# Substitutions in a minibinder against a bacterial Rrf2 family transcriptional regulator

Target sequence: MKVRRESKYGLLGLIFLAQQAPGRVVGLKEIAARQGLPEHFLAKIFPKFVRYRLVRAYRGATRGYALARAPEHIKLREILEAIEGPEVTNQCFFWGSECDVTNPCPVHCRWREIRPWITDILERTTLQELILKQLMVNEVTGKERGPADSPAAPARIGEQASGSP

Starting binder, the first template: MDKEMLKLAKQFYKVDFMIEELKTSEDFSIEKLIDLLIEFLKLQKMMEKYKKKNPEISKKEIGEIFDKAYEEAKKEMQ

Modelled complex:
């Protein structure tokens, strides 16, 4: 299983949730159908999003997921860490833990330039900004994405009445 | 020539090229960013594996082997 596909599918599923009315609970079948994504990948990823407090899970008659925080408060770093793990940007290229500036490796200077740039993008990019760039994300579905035959029915207004936290 | 380090150097060249492409593009693409981050994680795993296979190699030796491999990688990937 390619790490690239899981990250891409997770991000697309989360973008779909963030475009819904605040607090709307959506089942994985609907997310999969609307985004053309394999439901089994979403079933593996969304529990990780719950653990990282990006979504909330709901049980019962209106089971599914809703976004847990406002999209402008969810950073891309948090999304990728939920999918790929917490070390996505924290390590030195050669040693994985710390750079020794008094005895640098041959790529130390280039890595020092690249790492802040990657970190800056991850810290500055929010889920809200990804929603605004939705057309560009949809345009990159090219060769690696077949259209999913839809299961499922369109979104339902759920019985989620009250007091979601 | 250290074949594993040559693979590492090629992967590093690829990541560096992808970063420059993203920095100079006016058209930000989230898929390109995800692709870059995935290739970067592959690079880190390859280095981790290399250090496990060569536990007694010094930082200086790794640097010298990398420099040689990187020059070859640049020639091959132009």
């Amino acid at each position: 299983m390619k790490v690239r596909r899981e990250s891409k599918y997770g991000l697309l599923g989360l973008i779909f949730l963030a475009q819904q009315a605040p607090g709307r609970v959506v089942g994985l079948k609907e997310i999969a159908a609307r985004q053309g994504l394999p439901e089994h990948f979403l079933a593996k990823i969304f529990p990780k999003f719950v653990r990282y407090r990006l979504v909330r899970a709901y049980r019962g008659a209106t089971r599914g997921y809703a976004l847990a925080r406002a999209p402008e408060h969810i950073k891309l770093r948090e999304i990728l860490e939920a999918i790929e793990g917490p070390e996505v940007t924290n390590q030195c290229f050669f040693w994985g833990s710390e750079c020794d500036v008094t005895n640098p490796c041959p790529v130390h200077c280039r890595w020092r330039e690249i790492r802040p740039w990657i970190t800056d993008i991850l810290e500055r990019t929010t889920l809200q900004e990804l929603i605004l760039k939705q057309l560009m994300v949809n345009e990159v579905t090219g060769k690696e994405r077949g259209p999913a035959d839809s299961p499922a029915a369109p979104a339902r207004i759920g019985e989620q009445a009250s007091g979601s936290p | 020539m250290d074949k594993e380090m040559l693979k590492l150097a090629k992967q590093f060249y690829k990541v560096d090229f992808m970063i420059e492409e993203l920095k100079t593009s006016e058209d930000f693409s989230i898929e390109k960013l995800i692709d870059l981050l995935i290739e970067f994680l592959k690079l880190q795993k390859m280095m981790e594996k290399y250090k496990k296979k060569n536990p007694e190699i010094s930082k200086k030796e790794i640097g010298e082997i990398f420099d040689k491999a990187y020059e070859e990688a640049k020639k091959e990937m132009q």

All structures and effects below are computed, and none is confirmed by experiment.

## F66L

F66, in binder helix 3, contacts target F94 and V107. The F66L design is predicted to bind no differently from the template, which is kept. Leucine retains only F94, and the binder repositions.

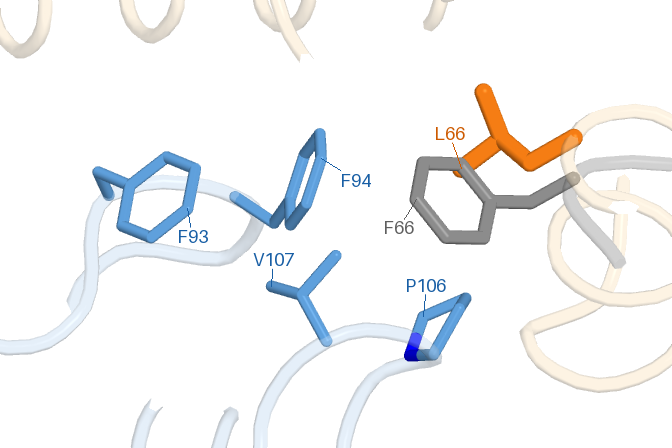
F66L with target F93, F94, P106 and V107 (old side chain gray, new orange, target blue). Each close-up shows one of several predicted models, with close polar atoms joined by dashes; a bond that most other predictions lack is treated as absent in the text.

## F12L+K23S

In helix 1, F12 touches target F93, V107 and R110, while K23 touches W117. Modeled binding is at parity with the template, which stays. L12 has no stable contact and S23 still reaches W117. The binder shifts, and new contacts from its Y13, F17 and F28 may compensate.

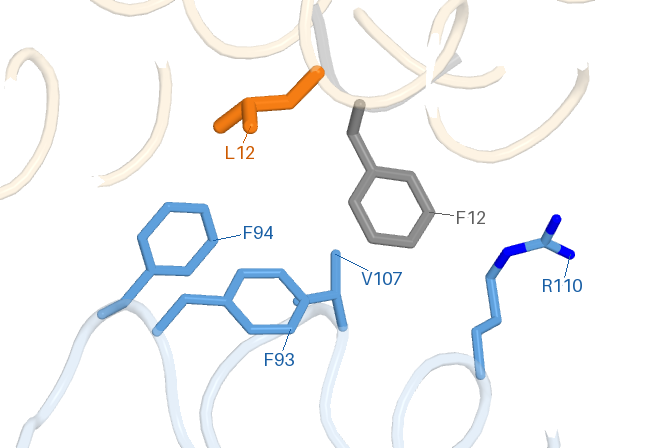
F12L with target F93, F94, V107 and R110.

## L33Y

L33, in helix 2, rests against target I121. With tyrosine here, the predicted grip is unchanged, and so is the template. The ring also reaches target L130, suggesting spare room that brings no benefit when filled.

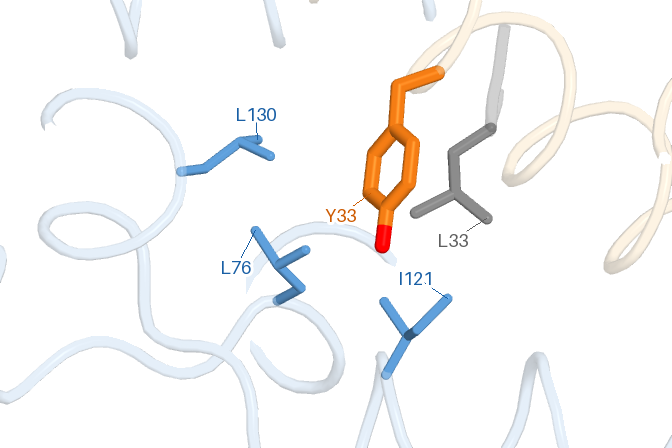
L33Y beside target L76, I121 and L130.

## D16F

D16, in helix 1, forms a salt bridge with target R110. D16F appears to leave modeled binding unaffected and is not adopted. The ring meets target E113 and I114, perhaps replacing the ion pair with packing of similar value.

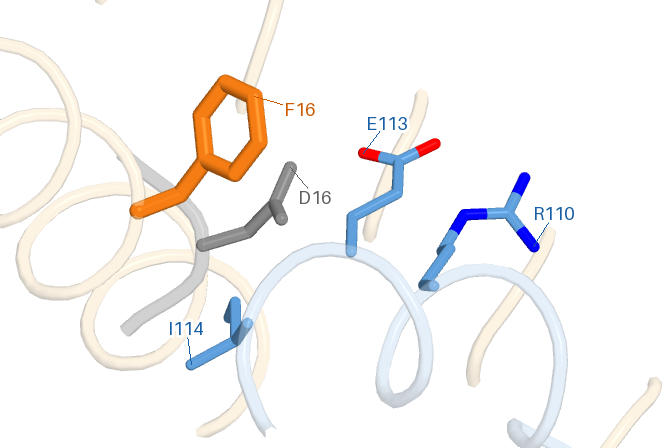
D16F with target R110, E113 and I114.

## F40M

F40, in helix 2, lies against target W111. The F40M design is a stronger predicted binder and becomes the template. Methionine contacts target F93, and the binder shifts so that its Y13 reaches V107. A flexible side chain may fit among these target aromatics better than a rigid ring.

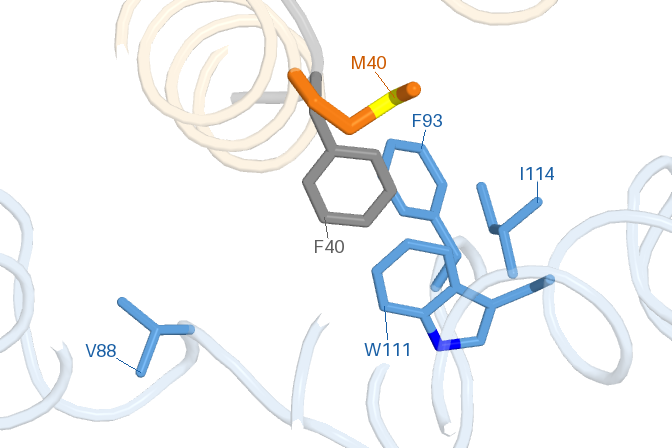
F40M among target V88, F93, W111 and I114.

## E39T

E39, in helix 2, touches target M1. The computed result for E39T is parity, so the template stands. Threonine keeps that contact, suggesting that the charge is dispensable.

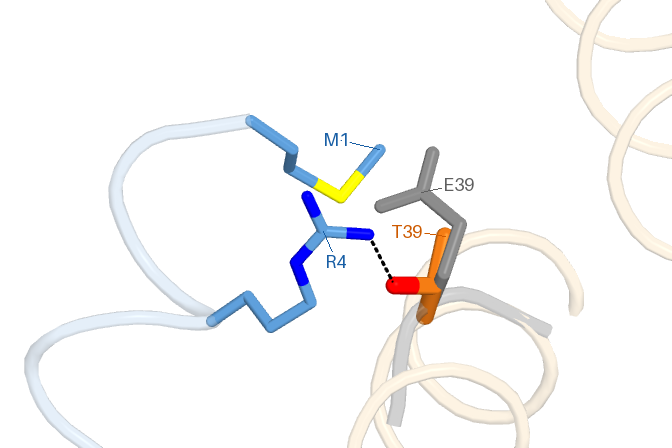
E39T near target M1 and R4.

## I34F

I34, in helix 2, contacts target L11 and L76. Phenylalanine loosens the predicted grip and is discarded. It keeps L11 but trades L76 for S7 and K8, while binder F12 and Y13 lose target F93 and V107. The ring is probably too bulky and displaces the binder.

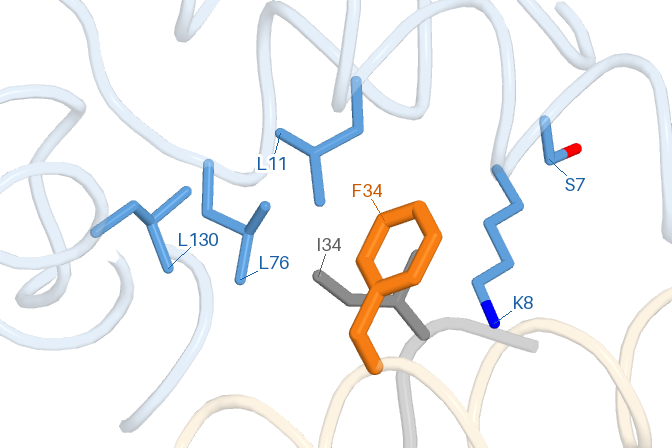
I34F with target S7, K8, L11, L76 and L130.

## I30W

I30, early in helix 2, touches target L130 and K133. I30W appears to have no effect on modeled binding, and the template remains. Tryptophan exchanges L130 for T125, so this site seems to accommodate a large hydrophobic group.

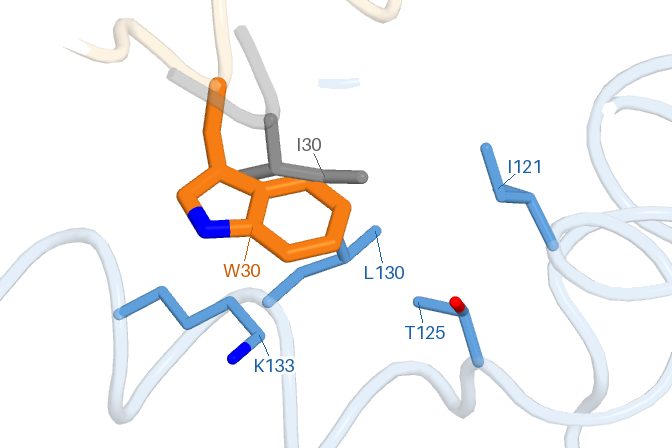
I30W with target I121, T125, L130 and K133.

## F12L

F12 now contacts target F93 and V107. The F12L design matches the template in predicted binding and is not retained. Leucine keeps F93, and the aromatic ring appears nonessential.

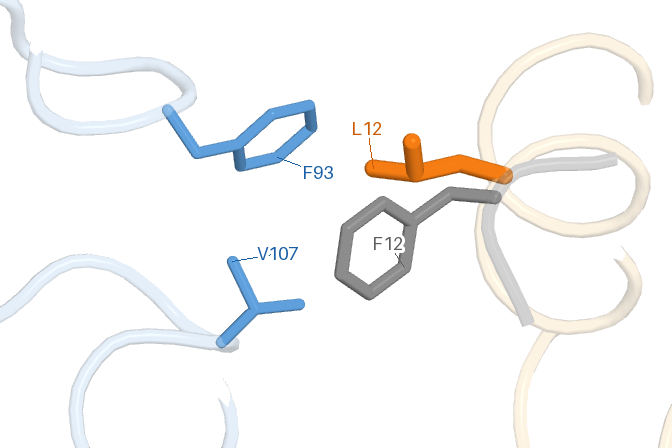
F12L beside target F93 and V107.

## I30N

I30N replaces the isoleucine that touches target L130 and K133. The computed result is a loss relative to the template, which is kept. Asparagine contacts only K133. Since tryptophan also gives up L130 without penalty, the likely cause is the loss of nonpolar surface generally.

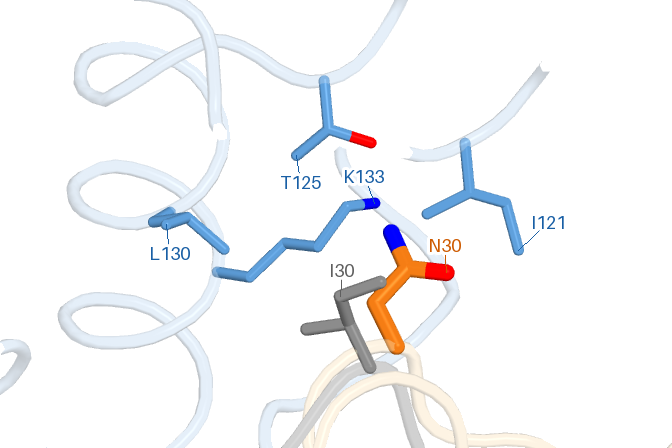
I30N with target I121, T125, L130 and K133.

## K42Q+G63H

K42, in helix 2, sits near the like charge of target R4, and G63, in helix 3, has no stable contact. The pair tightens the predicted grip and enters the template. Q42 hydrogen-bonds to target S7, E84 and the backbone of V3 and R4. H63 bonds to the target's P104 backbone and touches P106. Relieved repulsion and added contacts could both contribute.

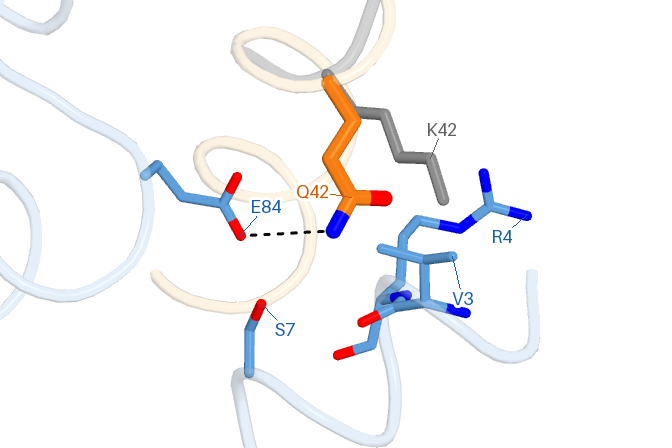
K42Q with target V3, R4, S7 and E84.

## D27N+Q42K

Binder loop residue D27 has no lasting contact, while Q42 holds the hydrogen bonds just described. This design appears to leave modeled binding unaffected and is set aside. N27 remains free, and K42 touches target R4 and E84 and bonds to S7. The tolerated reversal hints that H63 matters in the preceding gain, although it is never tested alone.

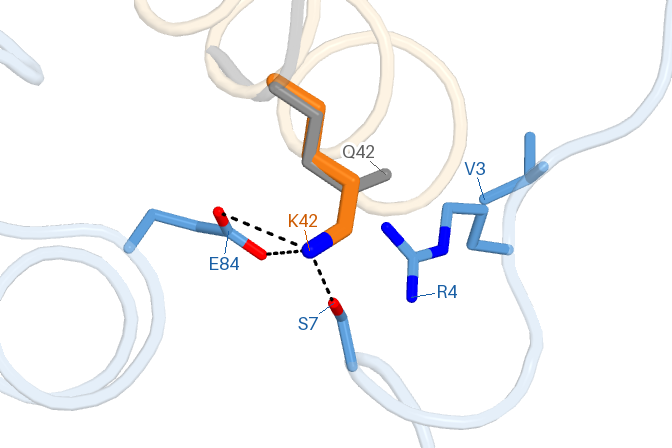
Q42K with target V3, R4, S7 and E84.

## I38S+E39I

In helix 2, I38 contacts target R4, S7 and L80, and E39 now forms a salt bridge with R4. The design is predicted to bind like the template, which stays. S38 bonds to the R4 backbone and I39 touches target M1, K2 and V3, possibly offsetting the lost interactions.

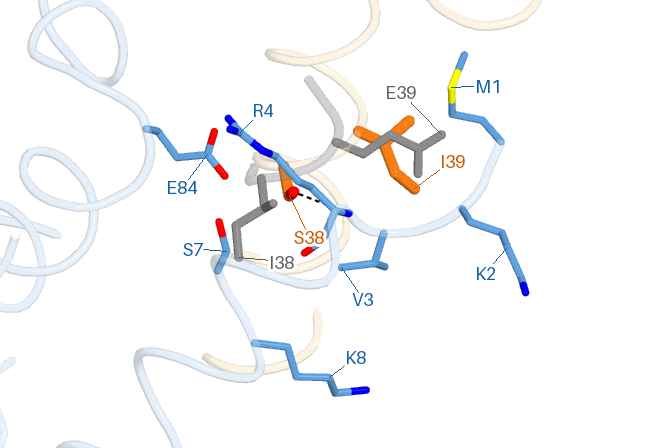
I38S+E39I with target M1, K2, V3, R4, S7, K8 and E84.

## M40F+Q42K

M40 contacts target F93 and W111, and Q42 bonds to target V3, R4, S7 and E84. The computed result is a large loss, and both substitutions are rejected. The binder shifts, F40 exchanges F93 for I118, and K42 has no stable partner. Because Q42K is tolerated alongside D27N, the ring at 40 is the likelier cause, though the two may interact.

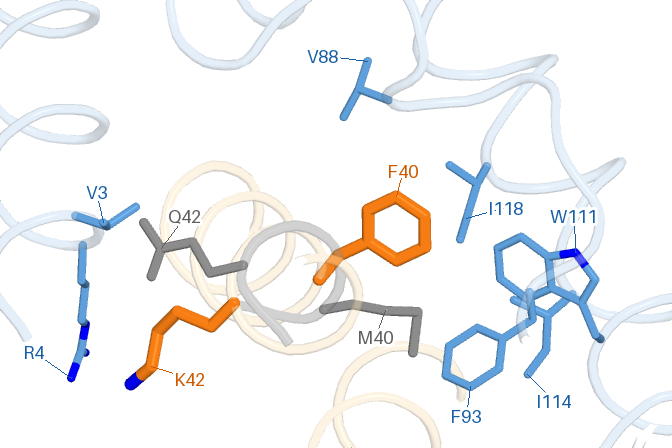
M40F+Q42K with target V3, R4, V88, F93, W111, I114 and I118.

## L41W

L41, in helix 2, touches target E84 and V88. Tryptophan tightens the predicted grip and is carried forward. It contacts target M1 and K2, and binder K59 gains a salt bridge with target E98. The larger surface may help, but other contacts are lost and the reason is uncertain.

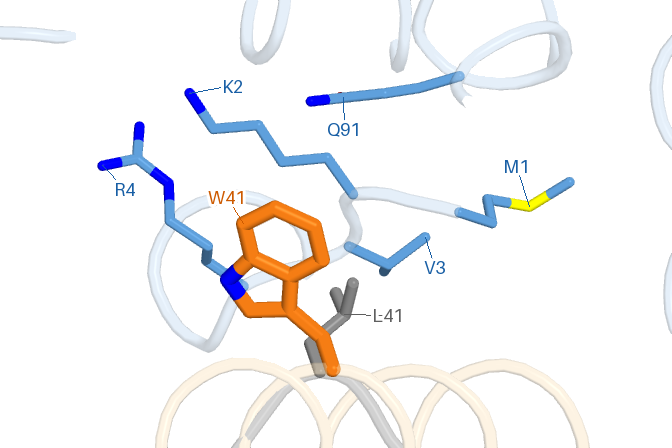
L41W, with the old binder overlaid on the new pose, near target M1, K2, V3, R4 and Q91.

## I38F

I38 now touches target V3 and R4. I38F appears to enhance modeled binding and joins the template. The ring contacts target V3, S7, L80, I83 and E84, probably filling a space between two helices that isoleucine leaves partly empty.

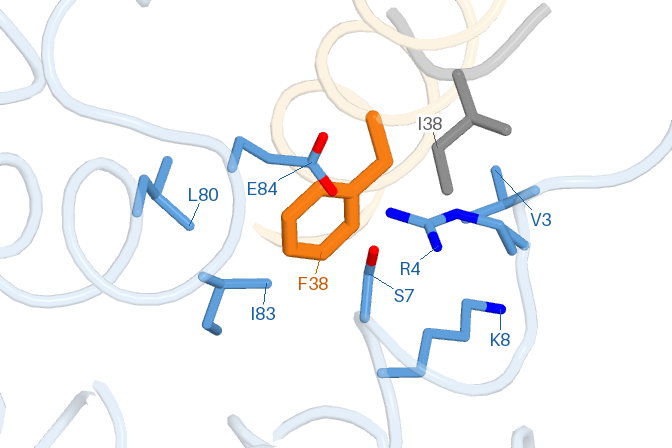
I38F among target V3, R4, S7, K8, L80, I83 and E84.

## Q44M

Q44, in helix 2, touches target F93 and F94 and hydrogen-bonds to the F93 backbone. The Q44M design is a weaker predicted binder than the template and is dropped. Methionine still touches F93 but cannot donate the hydrogen bond, which plausibly explains the loss.

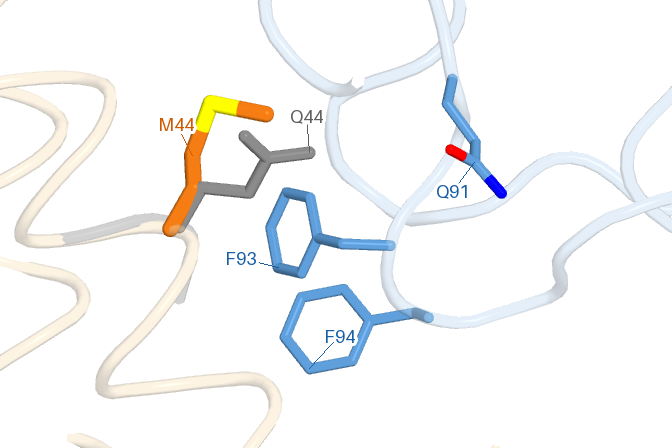
Q44M with target Q91, F93 and F94.

## D16F+E48K

D16 forms its salt bridge with target R110, while E48, in helix 2, touches target F94 and bonds to the W95 backbone. The computed result is a gain, and both substitutions are kept. F16 contacts target R110, W111 and I114, and K48 retains F94. Added nonpolar packing may help, but D16F alone is neutral on an earlier template, so neither substitution can be credited separately.

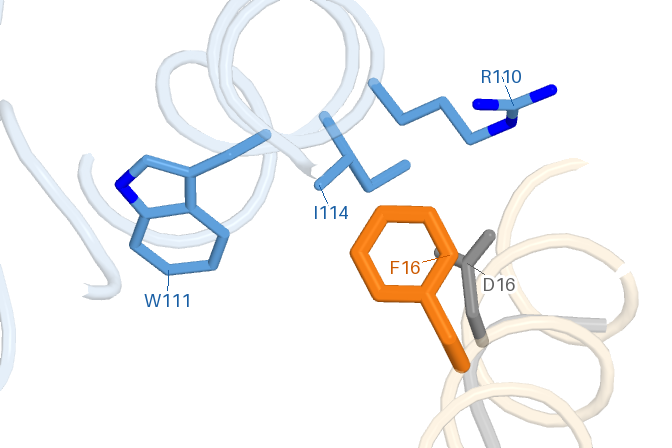
D16F with target R110, W111 and I114.

## Final design

The best design carries D16F+I38F+F40M+L41W+K42Q+E48K+G63H. It is predicted to bind far better than the starting binder, and its interface is modeled with confidence.

Final sequence: MDKEMLKLAKQFYKVFFMIEELKTSEDFSIEKLIDLLFEMWQLQKMMKKYKKKNPEISKKEIHEIFDKAYEEAKKEMQ

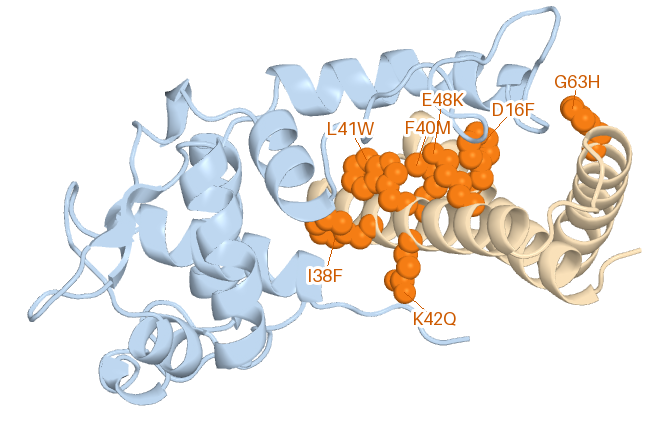
The final complex, with the target pale blue, the binder pale orange and the substituted side chains as orange spheres.

## What the predictions favor against this target

The predictions favor a largely hydrophobic face on binder helix 2, with size matched to each site. Large aromatics suit position 38, against target L80, I83 and E84, and position 41, which in the final model contacts target L80, E84 and V88. Flexible methionine suits position 40, between target F93 and W111. Compact isoleucine suits position 34, against target L11 and L76, while position 30, near target L130, accepts either isoleucine or tryptophan.

Polar groups appear useful where they reach the target's backbone, most clearly Q44 at F93. Binder Q42 and H63 bond similarly to target R4 and P104, but are favored only as a pair. The same caution applies to binder F16, against target R110, W111 and I114, and K48, against target F94. Binder positions 12, 33, 39 and 66 tolerate the substitutions tried.

The predictions argue against phenylalanine at 34 or 40, a small polar residue at 30, and removal of the hydrogen-bond donor at 44.